# Designing a nanobody against 8-oxo-dGTP diphosphatase

The target is 8-oxo-dGTP diphosphatase from Paenibacillus cremeus.

Target sequence: MILGSDKMQLVVGAVIYNSDTDRFLCGKRYKYNKWEFIGGKVEEDETPEEALRREVIEEIGCEVKVGDMVKDVQHDNIRLLTYMCDIELGKPVLYEHEALAWIKRDELWMYDFLEADIPTVRELMEWV

Starting nanobody, numbered sequentially rather than by an antibody scheme: EVQLVESGGGLVQAGGSLRLSCVASGITLGDGWLAWYRQPPGNERDWVATIYGGGAAYADSVKGRFTVSRDNAKNTLYLQMNSLEPEDTATYYCWDAEEEIWGQGTLVTVSS

None of these binders has been made or assayed; all structures and binding effects are predictions.

## p.Tyr52Lys and p.Ala57Val

Problem: How do p.Tyr52Lys and p.Ala57Val, both in the binder's CDR2, affect the starting design?

Solution: The variant is predicted to bind more tightly and becomes the incumbent, the design on which further mutations are made. Lys52 lies against target Trp109 and Met125, as tyrosine does, and Val57 keeps alanine's contact with target Met110, perhaps covering it better. Binder Tyr37 and Trp102 gain hydrogen bonds to target Asp112 and Glu115, respectively. Neither mutation can be credited alone.

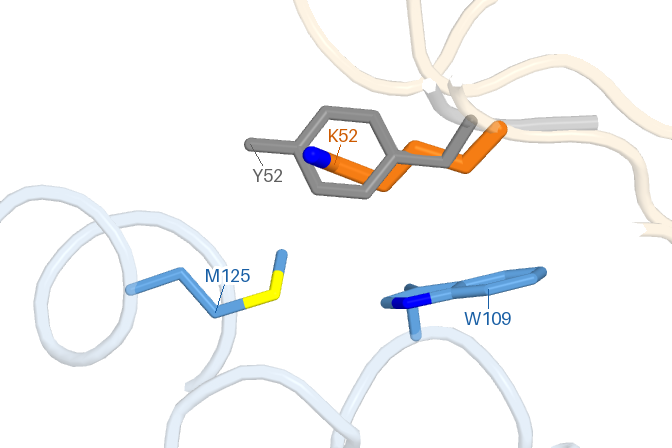
The p.Tyr52Lys site, with the old side chain gray, the new one orange, and target Trp109 and Met125 blue. In every panel, a dashed line is a polar contact in that particular model; only those that persist from model to model count as bonds in the text.

## p.Leu34His, p.Lys52Gly and p.Glu100Gln

Problem: What follows from combining p.Leu34His in CDR1, p.Lys52Gly in CDR2 and p.Glu100Gln in CDR3?

Solution: This variant scores far below the incumbent and cannot be reliably placed on the target. Glycine removes the side chain that meets target Trp109 and Met125, while glutamine lacks the charge for Glu100's salt bridge to target Arg122. Leu34 has no stable target contact, but histidine there might disturb the fold.

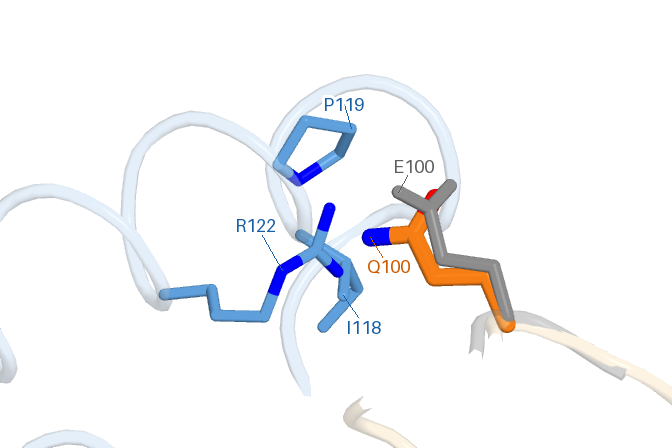
The p.Glu100Gln site overlaid on the earlier design's pose, with target Ile118, Pro119 and Arg122.

## p.Thr50Asn and p.Gly55Ala

Problem: Does CDR2 gain or lose from p.Thr50Asn with p.Gly55Ala?

Solution: The pair is expected to reduce affinity. Asn50 keeps threonine's contact with target Trp109 and adds a hydrogen bond to its backbone, and Ala55 rests on Trp109 where glycine only grazes it. However, binder Trp33 loses target Ile118 and Arg122, and binder Tyr37 loses its hydrogen bond. The local gains may come at the expense of the overall fit.

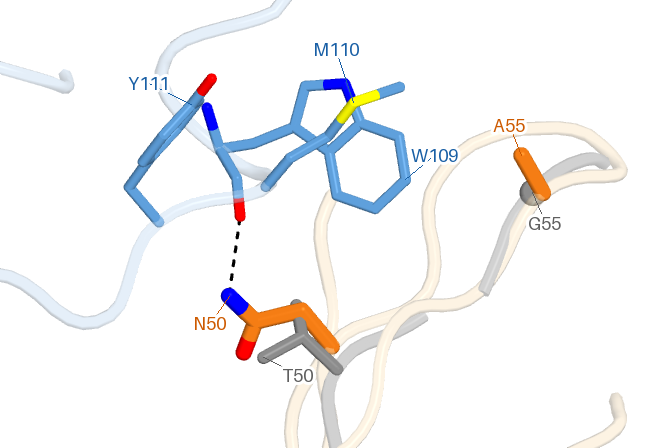
Mutations p.Thr50Asn and p.Gly55Ala with target Trp109, Met110 and Tyr111.

## p.Thr28Asp, p.Ile51Thr and p.Ala56Val

Problem: How does p.Thr28Asp in CDR1 fare alongside p.Ile51Thr and p.Ala56Val in CDR2?

Solution: The variant outperforms the incumbent in silico and replaces it. Before and after, position 28 makes no lasting target contact, and positions 51 and 56 only brush target Trp109. Binder Tyr37 now also nestles against target Asp112, hinting at an indirect effect that the mutated residues' own contacts do not explain.

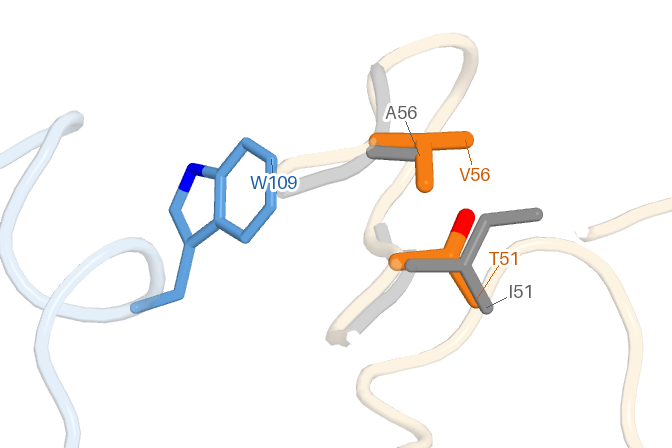
Mutations p.Ile51Thr and p.Ala56Val with target Trp109.

## p.Trp33Arg, p.Val56Ile and p.Glu98Pro

Problem: What happens with one mutation in each CDR: p.Trp33Arg, p.Val56Ile and p.Glu98Pro?

Solution: Together they are predicted to weaken binding greatly, and no trustworthy complex emerges. In the incumbent, Trp33 spans target Trp109, Ile118, Val121, Arg122 and Met125, a largely nonpolar patch that probably suits arginine poorly. Proline may also distort CDR3 where Glu98 meets target Arg122, whereas Val56 is peripheral. The blame cannot be assigned to one mutation.

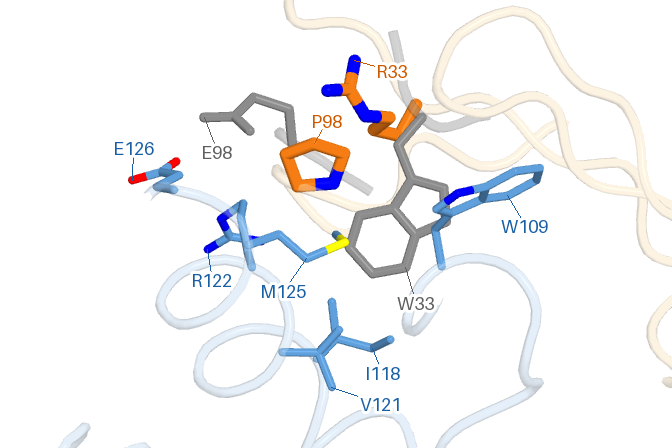
Mutations p.Trp33Arg and p.Glu98Pro overlaid on the earlier design's pose, with target Trp109, Ile118, Val121, Arg122, Met125 and Glu126.

## p.Thr51Ile, p.Gly55Ile and p.Trp95Met

Problem: What is the effect of p.Thr51Ile and p.Gly55Ile in CDR2 plus p.Trp95Met in CDR3?

Solution: The variant scores below the incumbent. Position 51 stays marginal and Ile55 gains contact with target Trp109, but Met95 hardly reaches target Ile118, on which tryptophan rests. Binder Tyr37 loses target Asp112, and the backbone of binder Ala97 loses its hydrogen bond to target Arg122. These losses apparently outweigh the gains, which include a salt bridge from binder Arg45 to target Glu115.

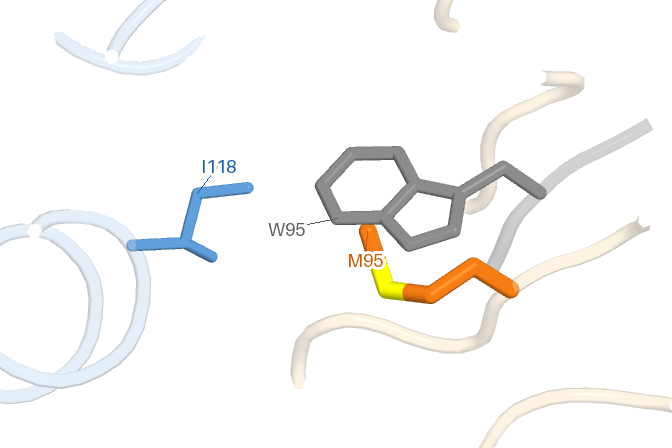
The p.Trp95Met site with target Ile118.

## p.Leu34Thr, p.Lys52Tyr and p.Glu100Asp

Problem: Where does a variant with p.Leu34Thr, p.Lys52Tyr and p.Glu100Asp, spread across the CDRs, stand?

Solution: It is predicted to bind much more weakly than the incumbent. The mutated sites reveal little: position 34 still lacks a stable contact, Tyr52 meets target Trp109 and Met125, and Asp100 retains the salt bridge to target Arg122. Elsewhere, binder Trp33 loses target Ile118 and binder Tyr37 loses target Asp112. A shorter acid or an altered core could be shifting the binder.

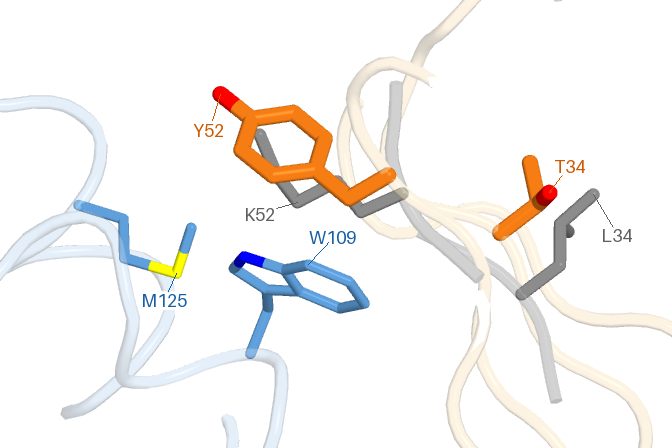
Mutations p.Lys52Tyr and p.Leu34Thr with target Trp109 and Met125.

## p.Glu100Leu

Problem: What does p.Glu100Leu, exchanging an acid for a hydrophobic residue in CDR3, do on its own?

Solution: It is expected to enhance affinity and is carried forward. Glu100 forms a salt bridge with target Arg122, whereas Leu100 settles against target Ile118 and Pro119. Binder Trp102 also loses its hydrogen bond to target Glu115. Burying nonpolar surface seems worth more here than these polar links, for which water competes.

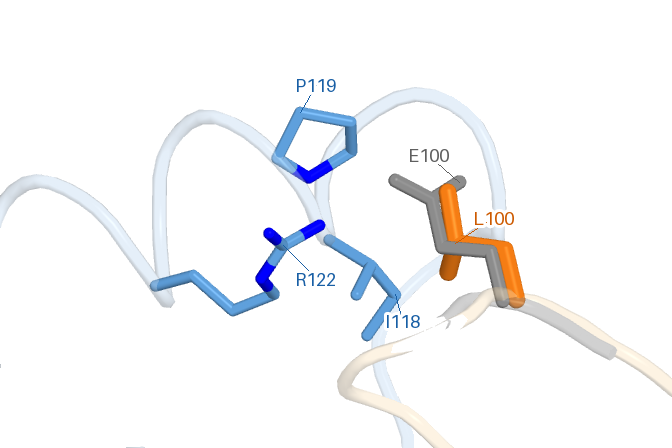
The p.Glu100Leu site with target Ile118, Pro119 and Arg122.

## p.Thr51Pro

Problem: How does the design respond to p.Thr51Pro in CDR2?

Solution: It underperforms severely in silico, with no dependable binding orientation. Thr51 only skims target Trp109, so lost contact is an unlikely cause. Proline lacks a backbone amide hydrogen and restricts the chain, which may deform the segment carrying binder Thr50 and Lys52.

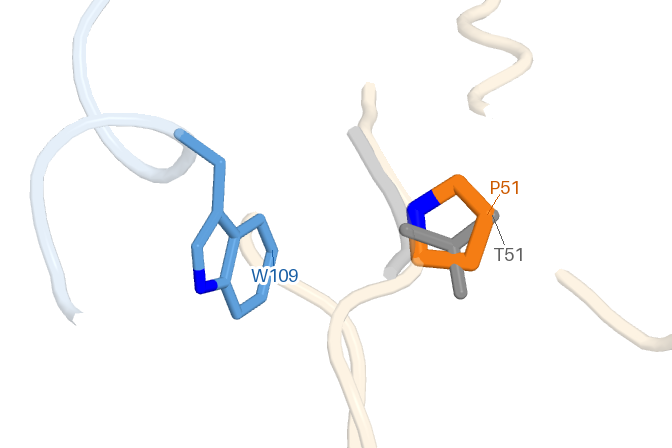
The p.Thr51Pro site overlaid on the earlier design's pose, with target Trp109.

## p.Lys52Pro

Problem: What does p.Lys52Pro do at the neighboring CDR2 position?

Solution: Predicted binding is far weaker, and the variant's placement is uncertain. In the incumbent, Lys52 lies against target Trp109. Proline has neither the reach of lysine nor that of tyrosine, and it may also bend the loop.

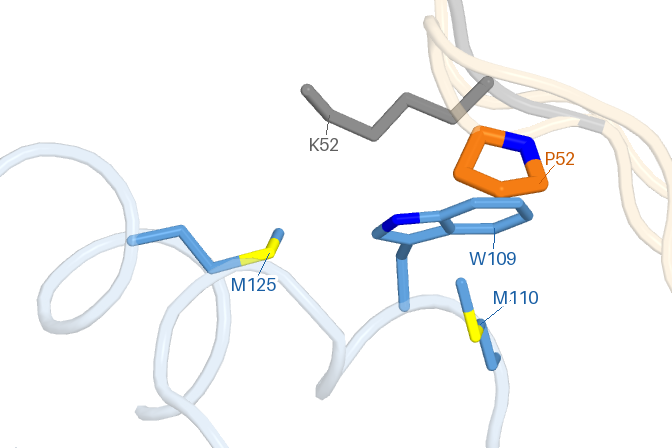
The p.Lys52Pro site overlaid on the earlier design's pose, with target Trp109, Met110 and Met125.

## p.Val56Ile and p.Glu98Tyr

Problem: What results from p.Val56Ile in CDR2 with p.Glu98Tyr in CDR3?

Solution: The variant scores about level with the incumbent, which stays. Position 56 remains at the fringe of target Trp109. Glu98 has a salt bridge to target Arg122 but sits near the like-charged target Glu126, while Tyr98 hydrogen-bonds to Arg122 through its own backbone. Losing both an attraction and a repulsion may roughly cancel out.

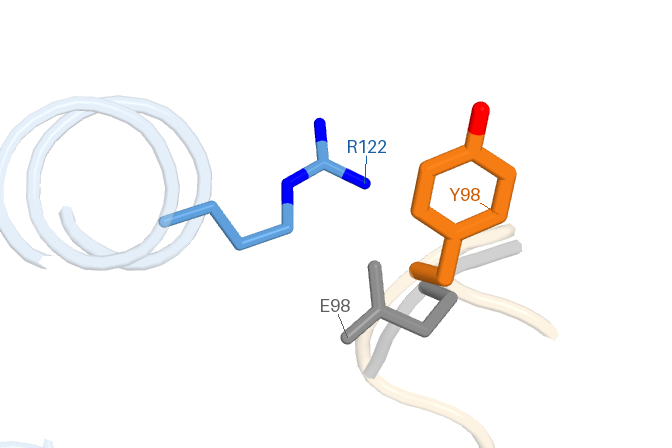
The p.Glu98Tyr site with target Arg122.

## p.Leu100His

Problem: How does an imidazole ring fare in CDR3, through p.Leu100His?

Solution: A large drop in affinity is expected. Leucine's contacts with target Ile118 and Pro119 give way to glancing ones with target Glu115, Ile118 and Arg122. The flatter, more polar histidine probably fits this nonpolar spot poorly.

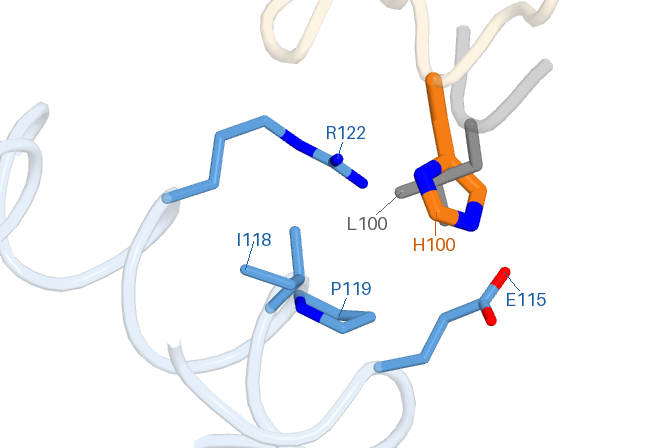
The p.Leu100His site with target Glu115, Ile118, Pro119 and Arg122.

## p.Ala97Thr and p.Glu98Lys

Problem: What comes of the adjacent CDR3 mutations p.Ala97Thr and p.Glu98Lys?

Solution: The pair scores far below the incumbent. Thr97 hydrogen-bonds to target Arg122, which alanine scarcely reaches, and binder Trp95 gains contact with target Glu115. Lys98, though, replaces the salt bridge to Arg122 with a positive side chain lying against it. Repulsion is plausible, but the two mutations are not separated.

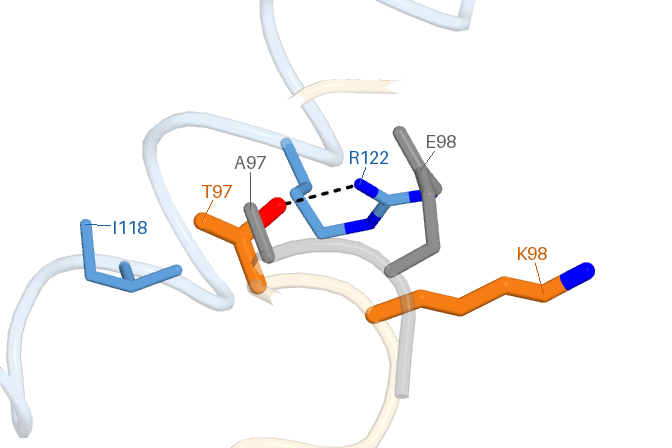
Mutations p.Ala97Thr and p.Glu98Lys with target Ile118 and Arg122.

## p.Leu100Ala

Problem: What does a smaller nonpolar side chain do in CDR3, as in p.Leu100Ala?

Solution: The mutation is predicted to weaken binding sharply. Alanine gives up target Ile118 and Pro119 and only grazes target Arg122. This suggests that leucine's advantage lies in the surface it covers, beyond simply removing glutamate's charge.

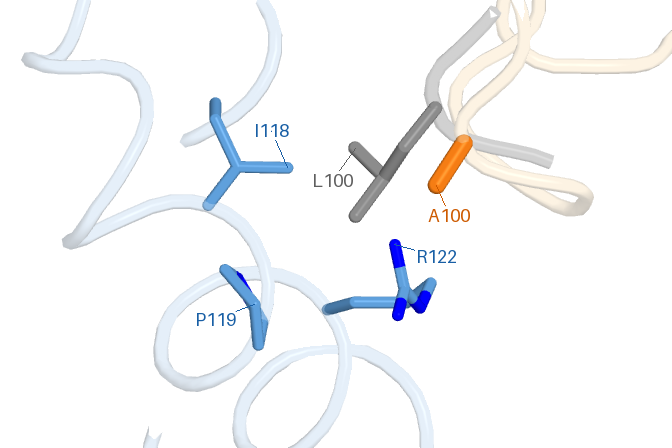
The p.Leu100Ala site with target Ile118, Pro119 and Arg122.

## p.Trp95Val, p.Ala97Trp and p.Glu98Gln

Problem: How does CDR3 perform with p.Trp95Val, p.Ala97Trp and p.Glu98Gln?

Solution: The variant is predicted to bind more tightly and becomes the incumbent. Val95 loses target Ile118, but Trp97 covers both Ile118 and target Glu115, where alanine offers little. Gln98 trades the salt bridge for a backbone hydrogen bond and close contact with target Arg122, and it hydrogen-bonds to target Glu126 instead of confronting it with a like charge.

Binder Trp33 gains a hydrogen bond to the backbone of target Trp109, binder Val57 reaches that same residue, and binder Trp102 regains its bond to Glu115. The relocated ring and the neutral amide may both contribute.

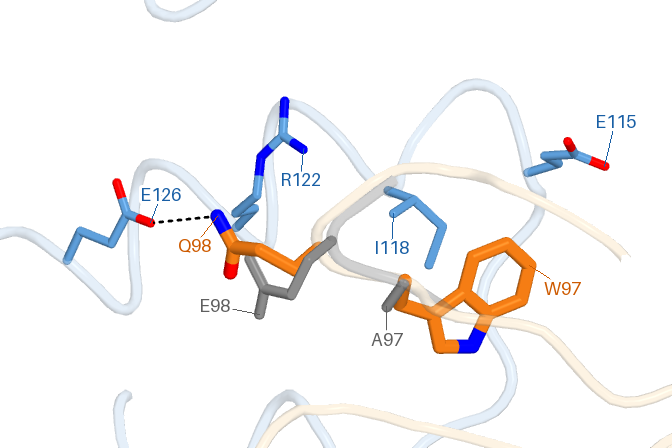
Mutations p.Glu98Gln and p.Ala97Trp with target Glu115, Ile118, Arg122 and Glu126.

## p.Thr51Arg

Problem: What is the effect of placing a long, charged side chain in CDR2 with p.Thr51Arg?

Solution: The variant underperforms the incumbent in silico. Arginine, like threonine, makes only faint contact with target Trp109, but binder Trp33 loses its hydrogen bond to that residue's backbone. The added bulk may displace neighboring binder residues.

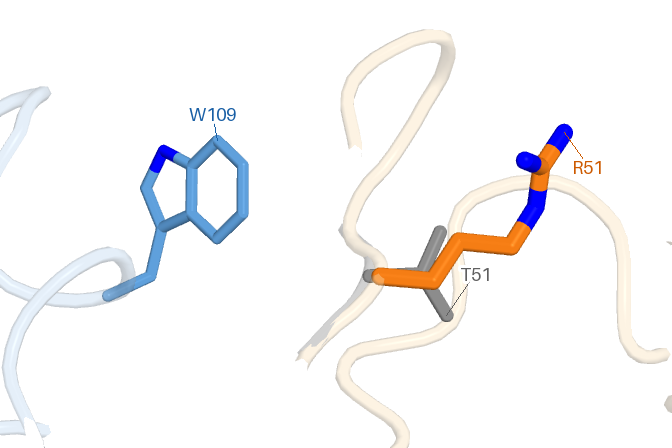
The p.Thr51Arg site with target Trp109.

## The final design and what the target wants

The best design carries p.Thr28Asp, p.Ile51Thr, p.Tyr52Lys, p.Ala56Val, p.Ala57Val, p.Trp95Val, p.Ala97Trp, p.Glu98Gln and p.Glu100Leu. It scores far above the starting nanobody, and its interface is modelled with confidence.

Final sequence: EVQLVESGGGLVQAGGSLRLSCVASGIDLGDGWLAWYRQPPGNERDWVATTKGGGVVYADSVKGRFTVSRDNAKNTLYLQMNSLEPEDTATYYCVDWQELIWGQGTLVTVSS

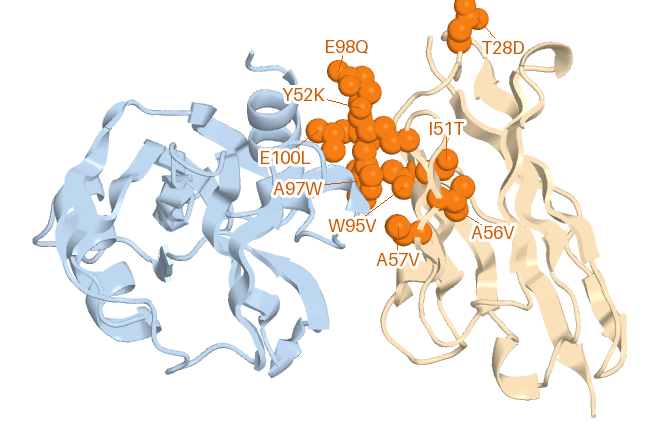
The whole final complex, with the target pale blue, the binder pale orange and side chains that differ from the start as orange spheres.

The predictions favor a binder that covers the target's nonpolar helical surface. Binder Trp33 supplies a broad aromatic ring across target Trp109, Ile118, Val121, Arg122 and Met125, while binder Thr50, the long Lys52 and the nonpolar Val57 gather around Trp109. Position 100 gives the clearest lesson, because single mutations isolate it: leucine, lying against target Ile118, scores above glutamate and far above histidine or alanine.

Combined mutations suggest keeping a CDR3 tryptophan against Ile118, preferably at 97, with a neutral hydrogen-bonding residue at 98 between target Arg122 and Glu126. In the binder's framework, aromatic Tyr37 and Trp47 engage target Asp112, and Trp102 engages target Glu115.

The predictions disfavor proline at binder positions 51 and 52 and arginine at 51. Less certainly, since these changes come with others, they argue against replacing Trp33 or Leu34, enlarging Gly55, or placing a positive charge at 98. A new contact is most promising when the rest of the modelled interface stays in place.